Nanobody mutations against a putative ester cyclase from Rhodobacterales

Target sequence: MSKRHLVERWFTAIWENNNAAVLAELLHPSVRESNTLDGMPNPHDDFPVLVEAVHRLIGRFSVDILHHMEDGDWTSTFFVLRSDVHGSEQNVSADGIVMMRFIDNQIAELRSRFDAFTFFEQLGQLPEEAMPACLAGQRLTWA

Starting nanobody (VHH): EVQLVESGGGLVQAGGSLRLSCVASGIIPENHILAWYRQPPGNERDWVATIYKDQFAYADSVKGRFTVSRDNAKNTLYLQMNSLEPEDTATYYCWDFNRRIWGQGTLVTVSS

A model of the two together, with the target as the first chain:
């Protein structure tokens, strides 16, 4: 199975289908917990919790791969999460990048960056114009 | 500190059945992902089956023949193996995904 197909299965099984039982199939037992996103779960510890939270917020969604690059055992995948599919509860579109290192068709290292700011802004959980306000040097405050 | 101990392996004829057990020395939380792996002679350790709450996943080679289950009161993971084939010959290991601990393994030999 190609690395591209393994990445596709990661998004479909773990994220779109919320099927955490597939984690042991896709993750090498030596998988590193070095997810580098502050405040984001590591794949080993908290992926089921994170995936469940996203489903509670937006219902069903799809993940589309826009660009995929490979270098040796590594992949870098630019993706878009979309909630404009059947069973969606919100209309959200936000992108991210995930890098994966493979050992024998299993993920041994995973690093990601997701545009959580756009995601939560589209859900109405951030003030309108929050990003332009921050770029202008304004502080966001809780009401 | 928690240890996993497999049992139930042995010699069985093709077409036969075995039930493997994996007993933990302490509590296994309900939100842990538990799995069975197997290592055929001279080969890498391969994933067989996983249980997470009410979700199950199986390798294509064992679907319909093997069933994973757990008994939380006994801190035990099970693998029911039916319609065994010689290709199922391997050392079988249990794995707690969350703790990253292996059992010691139990040998299953399927004769033709």
């Amino acid at each position: 199975m190609s690395k591209r197909h393994l990445v596709e299965r990661w998004f479909t099984a773990i994220w779109e289908n919320n099927n955490a039982a597939v984690l042991a199939e896709l993750l090498h037992p030596s998988v590193r917990e070095s997810n580098t996103l502050d405040g984001m779960p590591n794949p080993h510890d908290d992926f089921p919790v994170l995936v469940e939270a996203v489903h509670r917020l937006i219902g069903r969604f799809s993940v589309d791969i826009l660009h995929h690059m490979e270098d040796g055992d590594w992949t870098s995948t630019f993706f878009v999460l979309r909630s404009d599919v059947h069973g969606s509860e919100q209309n959200v579109s936000a992108d991210g990048i995930v890098m994966m290192r493979f050992i024998d068709n299993q993920i041994a290292e995973l690093r990601s960056r997701f545009d959580a700011f756009t995601f939560f802004e589209q859900l109405g959980q951030l003030p309108e114009e929050a990003m332009p306000a921050c770029l202008a040097g304004q502080r966001l405050t809780w009401a | 500190e928690v240890q996993l101990v497999e049992s139930g392996g042995g010699l069985v004829q093709a077409g036969g059945s075995l039930r493997l057990s994996c007993v933990a020395s302490g509590i296994i939380p309900e939100n842990h992902i538990l799995a069975w792996y197997r290592q055929p002679p001279g080969n890498e350790r391969d994933w067989v089956a996983t249980i997470y709450k009410d979700q199950f996943a199986y390798a294509d080679s064992v679907k319909g023949r093997f069933t994973v289950s757990r008994d939380n009161a006994k801190n035990t993971l099970y693998l029911q193996m039916n319609s065994l084939e010689p290709e199922d010959t391997a050392t079988y290991y249990c794995w707690d995904f969350n703790r990253r601990i292996w059992g010691q393994g139990t040998l299953v030999t399927v004769s033709s």

The site on the putative ester cyclase centres on a helical stretch from Ala20 to Glu25, with Asn18 and Asn19 before it, a loop carrying Pro29 and Val31 after it, and His44 nearby. The structures and all effects on binding are computed predictions, plausible but never measured. Residues are numbered sequentially along each chain, not by an antibody scheme. Each round mutates the running best, initially the starting nanobody.

Round 1 combines A35M in CDR1 with F97S in CDR3. Binder Ala35 only grazes target Ala24, while Phe97 lies against target Leu23, Leu27 and His44, its backbone hydrogen bonding to the histidine. Predicted affinity is much lower. No reliable pose emerges, and the two effects cannot be separated.

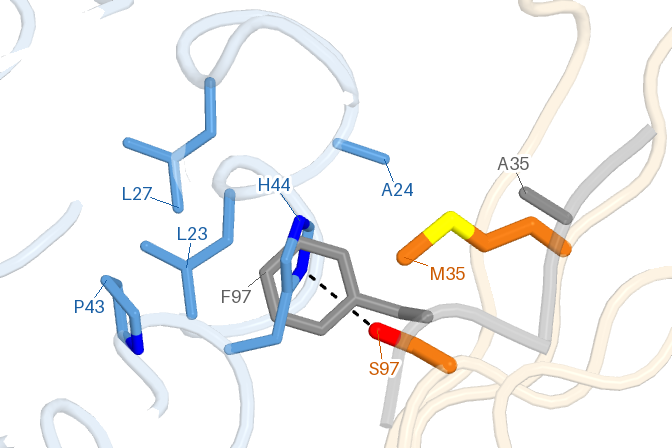
A35M and F97S near target Leu23, Ala24 and His44, with old side chains gray, new ones orange and target residues blue. Each close-up shows one of several predicted models, with close polar atoms joined by dashes; only those that persist from model to model count as bonds in the text.

Round 2 makes F97V alone, replacing the same ring beside target Leu23, Leu27 and His44. This is expected to hurt badly. The variant has no dependable pose, so there are no new contacts to explain why.

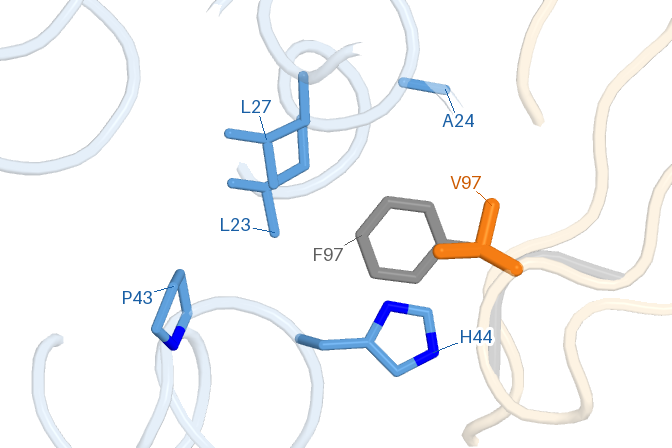
F97V laid onto the earlier pose, near target Leu23, Leu27 and His44.

Round 3 pairs A35S, at the edge of target Ala24, with Y52W in CDR2, where the tyrosine meets target Ala20, Ala21 and Pro48. Predicted affinity falls steeply, and the binder's placement becomes uncertain. Tryptophan may crowd the helix, or serine may disturb the binder's own packing.

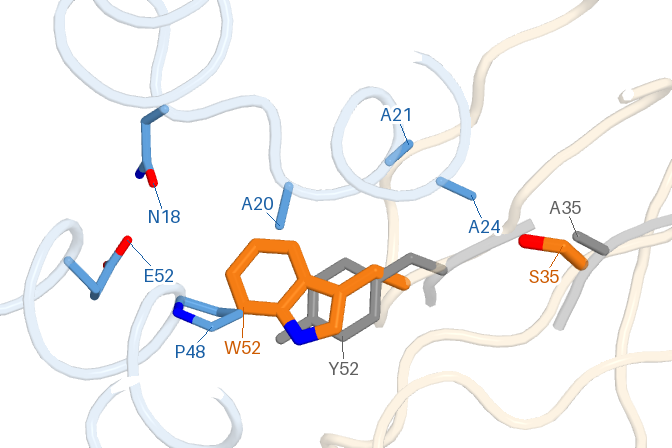
A35S and Y52W near target Ala20, Ala21, Ala24 and Pro48.

Round 4 makes T50A and Y52H. Binder Thr50 rests on target Ala21 and Ala24, and Tyr52 on target Ala20, Ala21 and Pro48. Predicted affinity is higher, and both mutations enter the running best. Ala50 keeps target Ala21, and His52 keeps target Ala20 and Ala21. Binder Ile33 now reaches target Ala20, binder Arg100 meets target Arg32, and the binder's Phe56 backbone hydrogen bonds to target Asn19, although binder Gln55 loses its bonds to the helix backbone. The smaller side chains may together let CDR2 settle better against the helix.

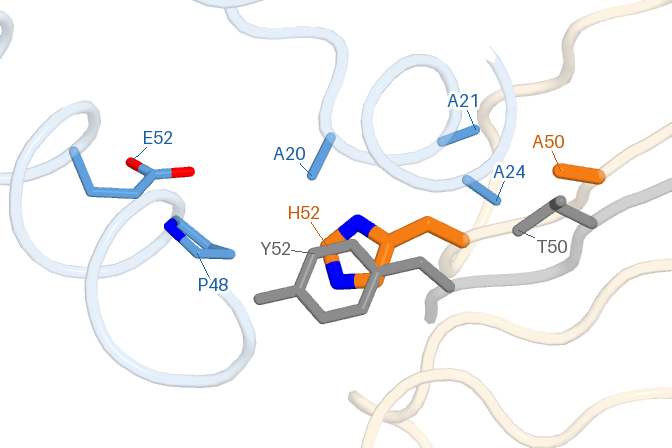
T50A and Y52H near target Ala20, Ala21, Ala24 and Pro48.

Round 5 tries A57Y at a CDR2 alanine touching target Ala21 and Val22. It is expected to hurt greatly. Tyr57 retains only Val22, and the bond from binder Phe56 to target Asn19 disappears, though binder Gln55 regains its bond to target Ala20. The large ring probably displaces this part of CDR2.

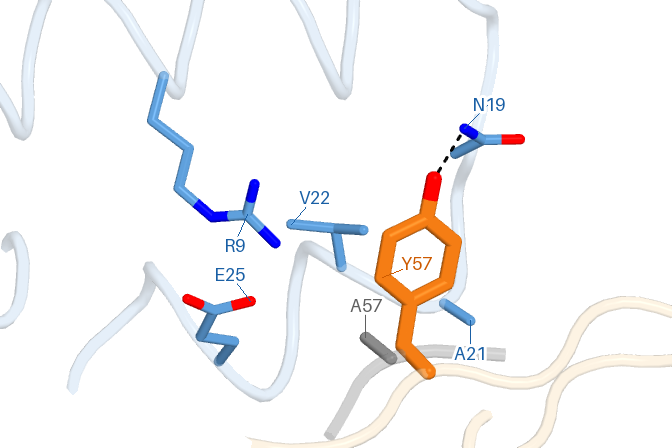
A57Y near target Asn19, Ala21 and Val22.

Round 6 introduces I51F, where the isoleucine scarcely reaches target Ala21. Predicted affinity is far lower. Phe51 is just as peripheral, and the only new contact is a bond from binder Gln55 to the target's Ala20 backbone. The contacts do not explain the loss; disturbed packing within the nanobody is one possibility.

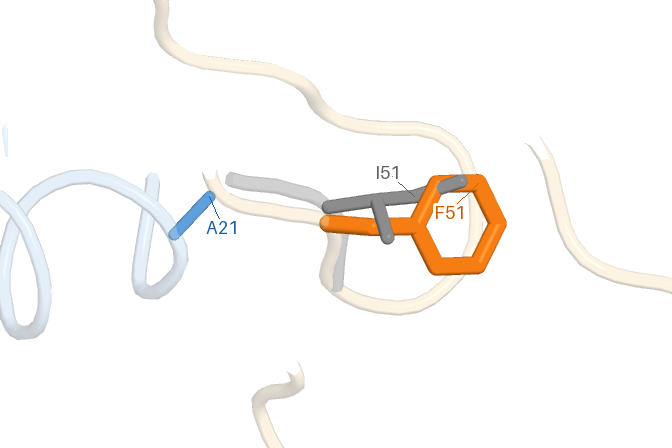
I51F near target Ala21.

Round 7 combines W95Y and R100E in CDR3. Binder Trp95 sits on target Pro29. Binder Arg100 hydrogen bonds to the target's Val31 backbone and His44, while lying against the similarly charged target Arg32. The pair is expected to hurt. Glu100 forms a salt bridge with Arg32, but the arginine's hydrogen bonds vanish, and neither Tyr95 nor binder Trp102 holds Pro29. The charge match apparently cannot repay these losses.

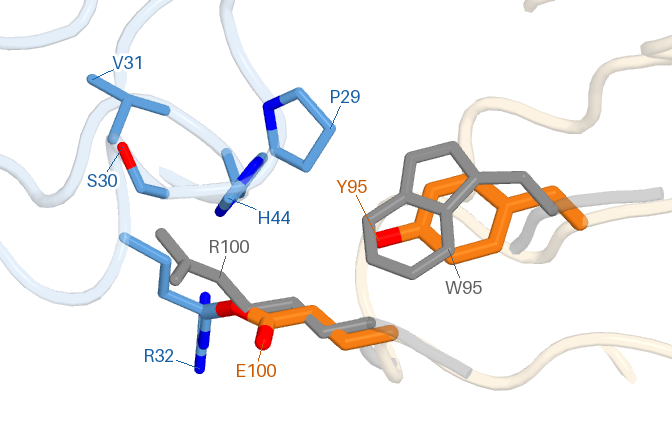
W95Y and R100E near target Pro29, Val31, Arg32 and His44.

Round 8 makes A50T and F56L. Binder Ala50 touches target Ala21, and Phe56 bonds through its backbone to target Asn19. Predicted affinity drops sharply, with no trustworthy pose. Restoring threonine may undo the fit of round 4, or leucine may support CDR2 less well.

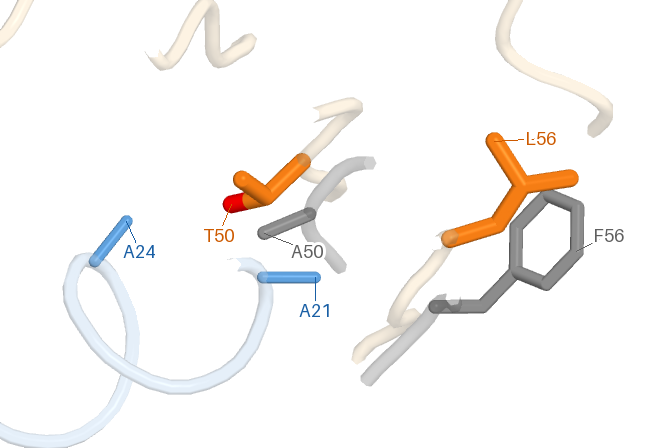
A50T and F56L near target Ala21 and Ala24.

Round 9 tests R100I, replacing the arginine bonded to target Val31 and His44. Predicted affinity is lower. Ile100 touches only target Arg32, and binder Tyr37 and Trp95 lose target Pro29. Isoleucine's side chain cannot hydrogen bond, and the missing bonds may have steadied that neighbouring patch.

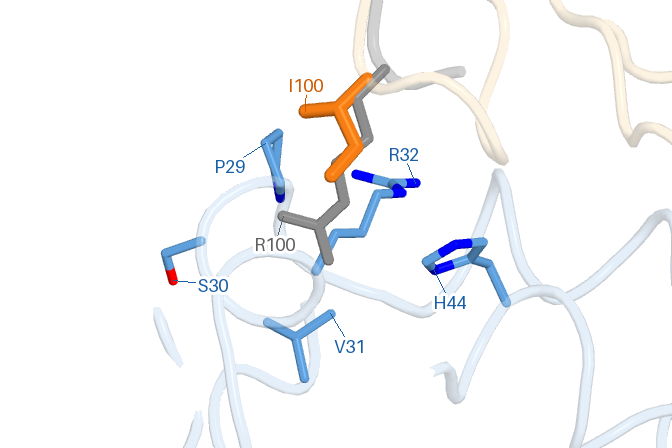
R100I near target Pro29, Val31, Arg32 and His44.

Round 10 pairs I51P with N98F. Binder Ile51 brushes target Ala21, and Asn98 only skims target His44 and Asp45. Together they are expected to hurt severely, and no clear pose results. Proline could distort the strand entering CDR2, or phenylalanine could suit the polar surroundings poorly.

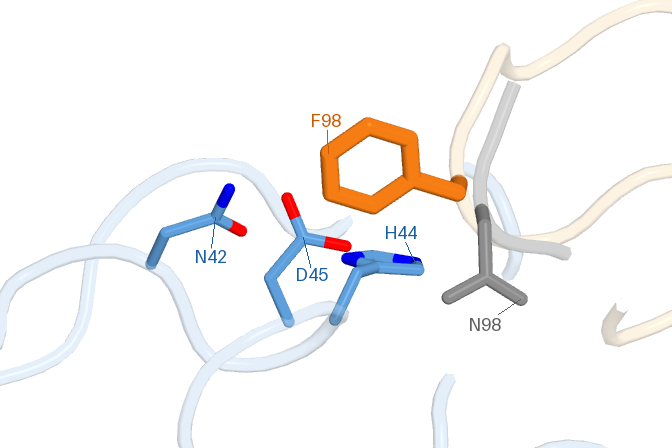
N98F laid onto the earlier pose, near target Asn42, His44 and Asp45.

Round 11 makes A50V at the alanine facing target Ala21. Predicted affinity is much lower, and the binder cannot be placed reliably. A branched side chain may crowd the helix, although the similarly sized threonine allowed a pose in the starting design, so size may not be the whole reason.

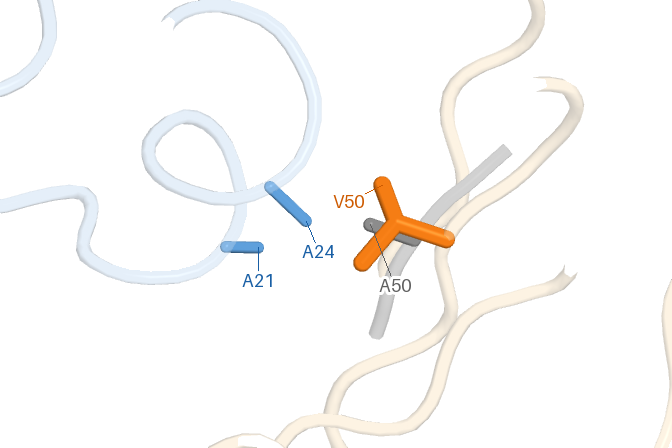
A50V near target Ala21 and Ala24.

Round 12 tries H52N, where the histidine covers target Ala20 and Ala21. Predicted affinity is essentially unchanged, and the running best keeps His52. Asn52 covers the same alanines, while binder Arg100 slips off target Arg32. Either compact polar side chain seems adequate here.

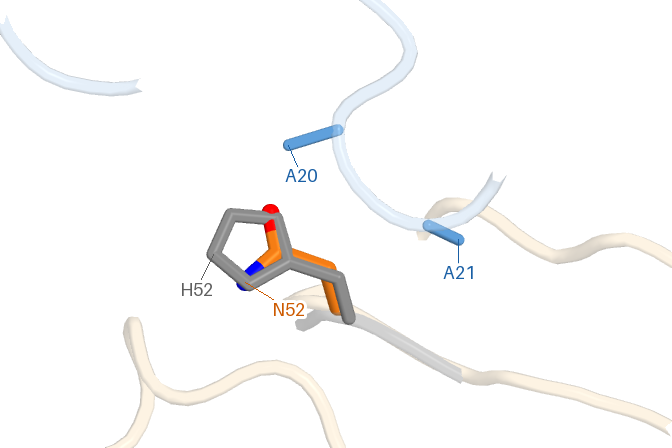
H52N near target Ala20 and Ala21.

Round 13 introduces R100L at the arginine that reaches target Val31, Arg32 and His44. The mutation is expected to hurt. Leu100 keeps only Arg32, and binder Tyr37 and Trp95 again leave target Pro29. The repeat suggests that arginine's hydrogen bonding outweighs any repulsion from Arg32.

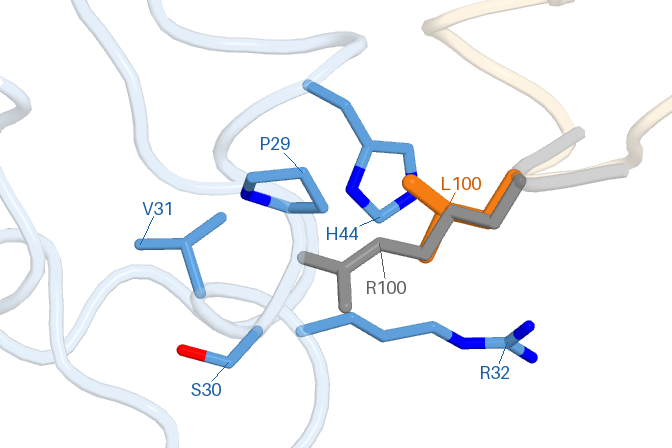
R100L near target Pro29, Val31, Arg32 and His44.

Round 14 combines H52V and Q55H. Binder His52 contacts target Ala20 and Ala21, while Gln55 bonds to the target's Asn18 backbone and leans on Asn19. Far lower predicted affinity follows, without a credible pose. Histidine may lack glutamine's reach, or branched valine may fit the helix poorly.

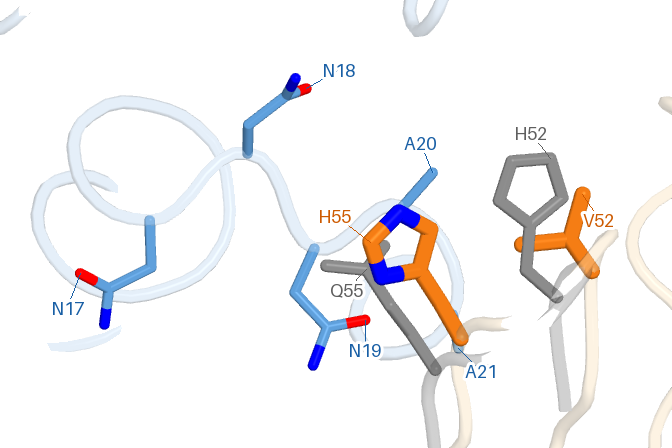
H52V and Q55H near target Asn18, Asn19, Ala20 and Ala21.

Round 15 makes F97A. In the running best, the phenylalanine contacts target Leu23, Ala24, Leu27 and His44. The mutation is expected to help and is carried forward. Ala97 retains only His44, but binder Ile33 now reaches that histidine too, and binder Asn98 gains a backbone hydrogen bond to target Asn42 and contact with target Asp45. Removing the ring may let CDR3 approach this region. Valine's branching might prevent that, but valine and serine were tried before the round 4 mutations, and serine only alongside A35M, so the comparison is imperfect.

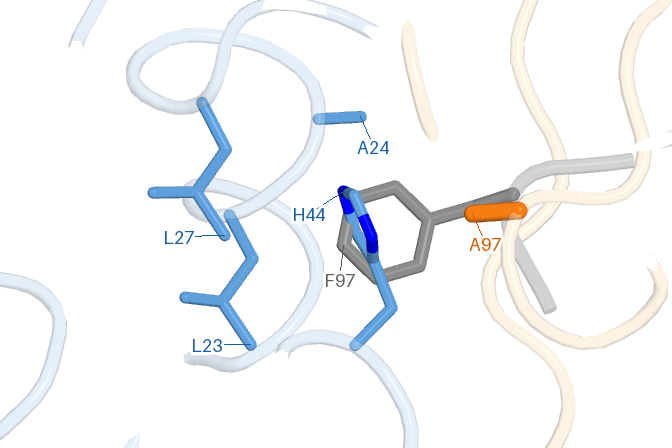
F97A near target Leu23, Ala24, Leu27 and His44.

Round 16 pairs A50F with H52L. Both old residues touch target Ala21, and the histidine also meets target Ala20. Predicted affinity is much lower, with no convincing pose. A phenyl ring at binder position 50 probably lacks room, though leucine may contribute.

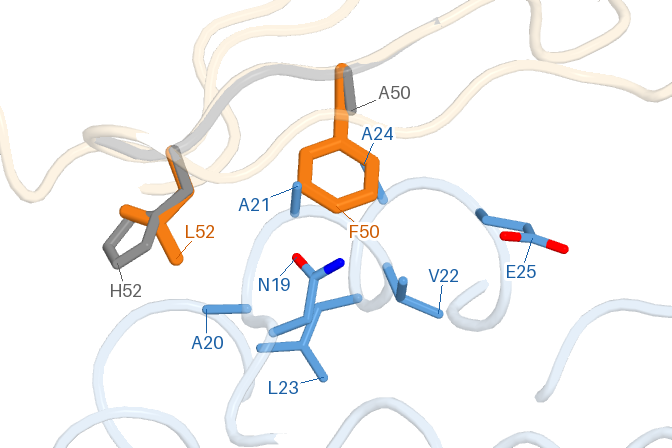
A50F and H52L laid onto the earlier pose, near target Ala20, Ala21 and Ala24.

The overall best design comes from round 15 and carries T50A, Y52H and F97A. Its modelled interface is confident, and its predicted affinity is much higher than that of the start.

Final sequence: EVQLVESGGGLVQAGGSLRLSCVASGIIPENHILAWYRQPPGNERDWVAAIHKDQFAYADSVKGRFTVSRDNAKNTLYLQMNSLEPEDTATYYCWDANRRIWGQGTLVTVSS

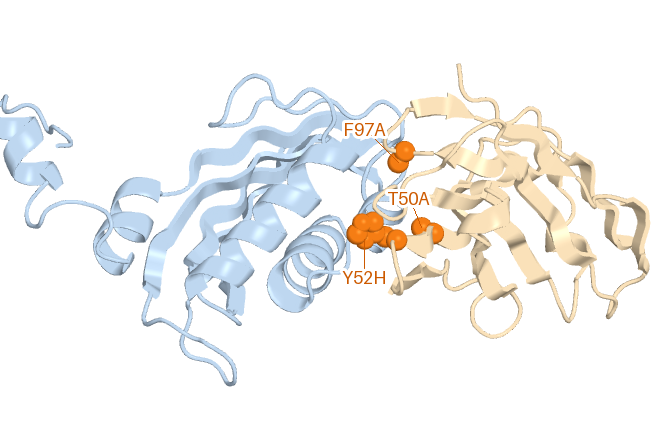
The final complex, with the target pale blue, the binder pale orange and the side chains from T50A, Y52H and F97A as orange spheres.

The predictions favor compact binder residues against the target's alanine-rich helix: alanine at 50 and 57, and histidine or asparagine at 52. Binder Ile33 and Trp47 also rest on this helix, while Gln55 and the Phe56 backbone hydrogen bond to target Asn18 and Asn19. In CDR3 they favor alanine at 97 against target His44, with Asn98 bonding to target Asn42 and Asp45, and arginine at 100 to reach the target's Val31 backbone. The binder's aromatic Tyr37, Trp95 and Trp102 gather around target Pro29, and variants that loosen this cluster have lower predicted affinity. The predictions argue against extra bulk at binder positions 50, 51 and 57, and against giving up Arg100 merely to remove a like charge beside target Arg32.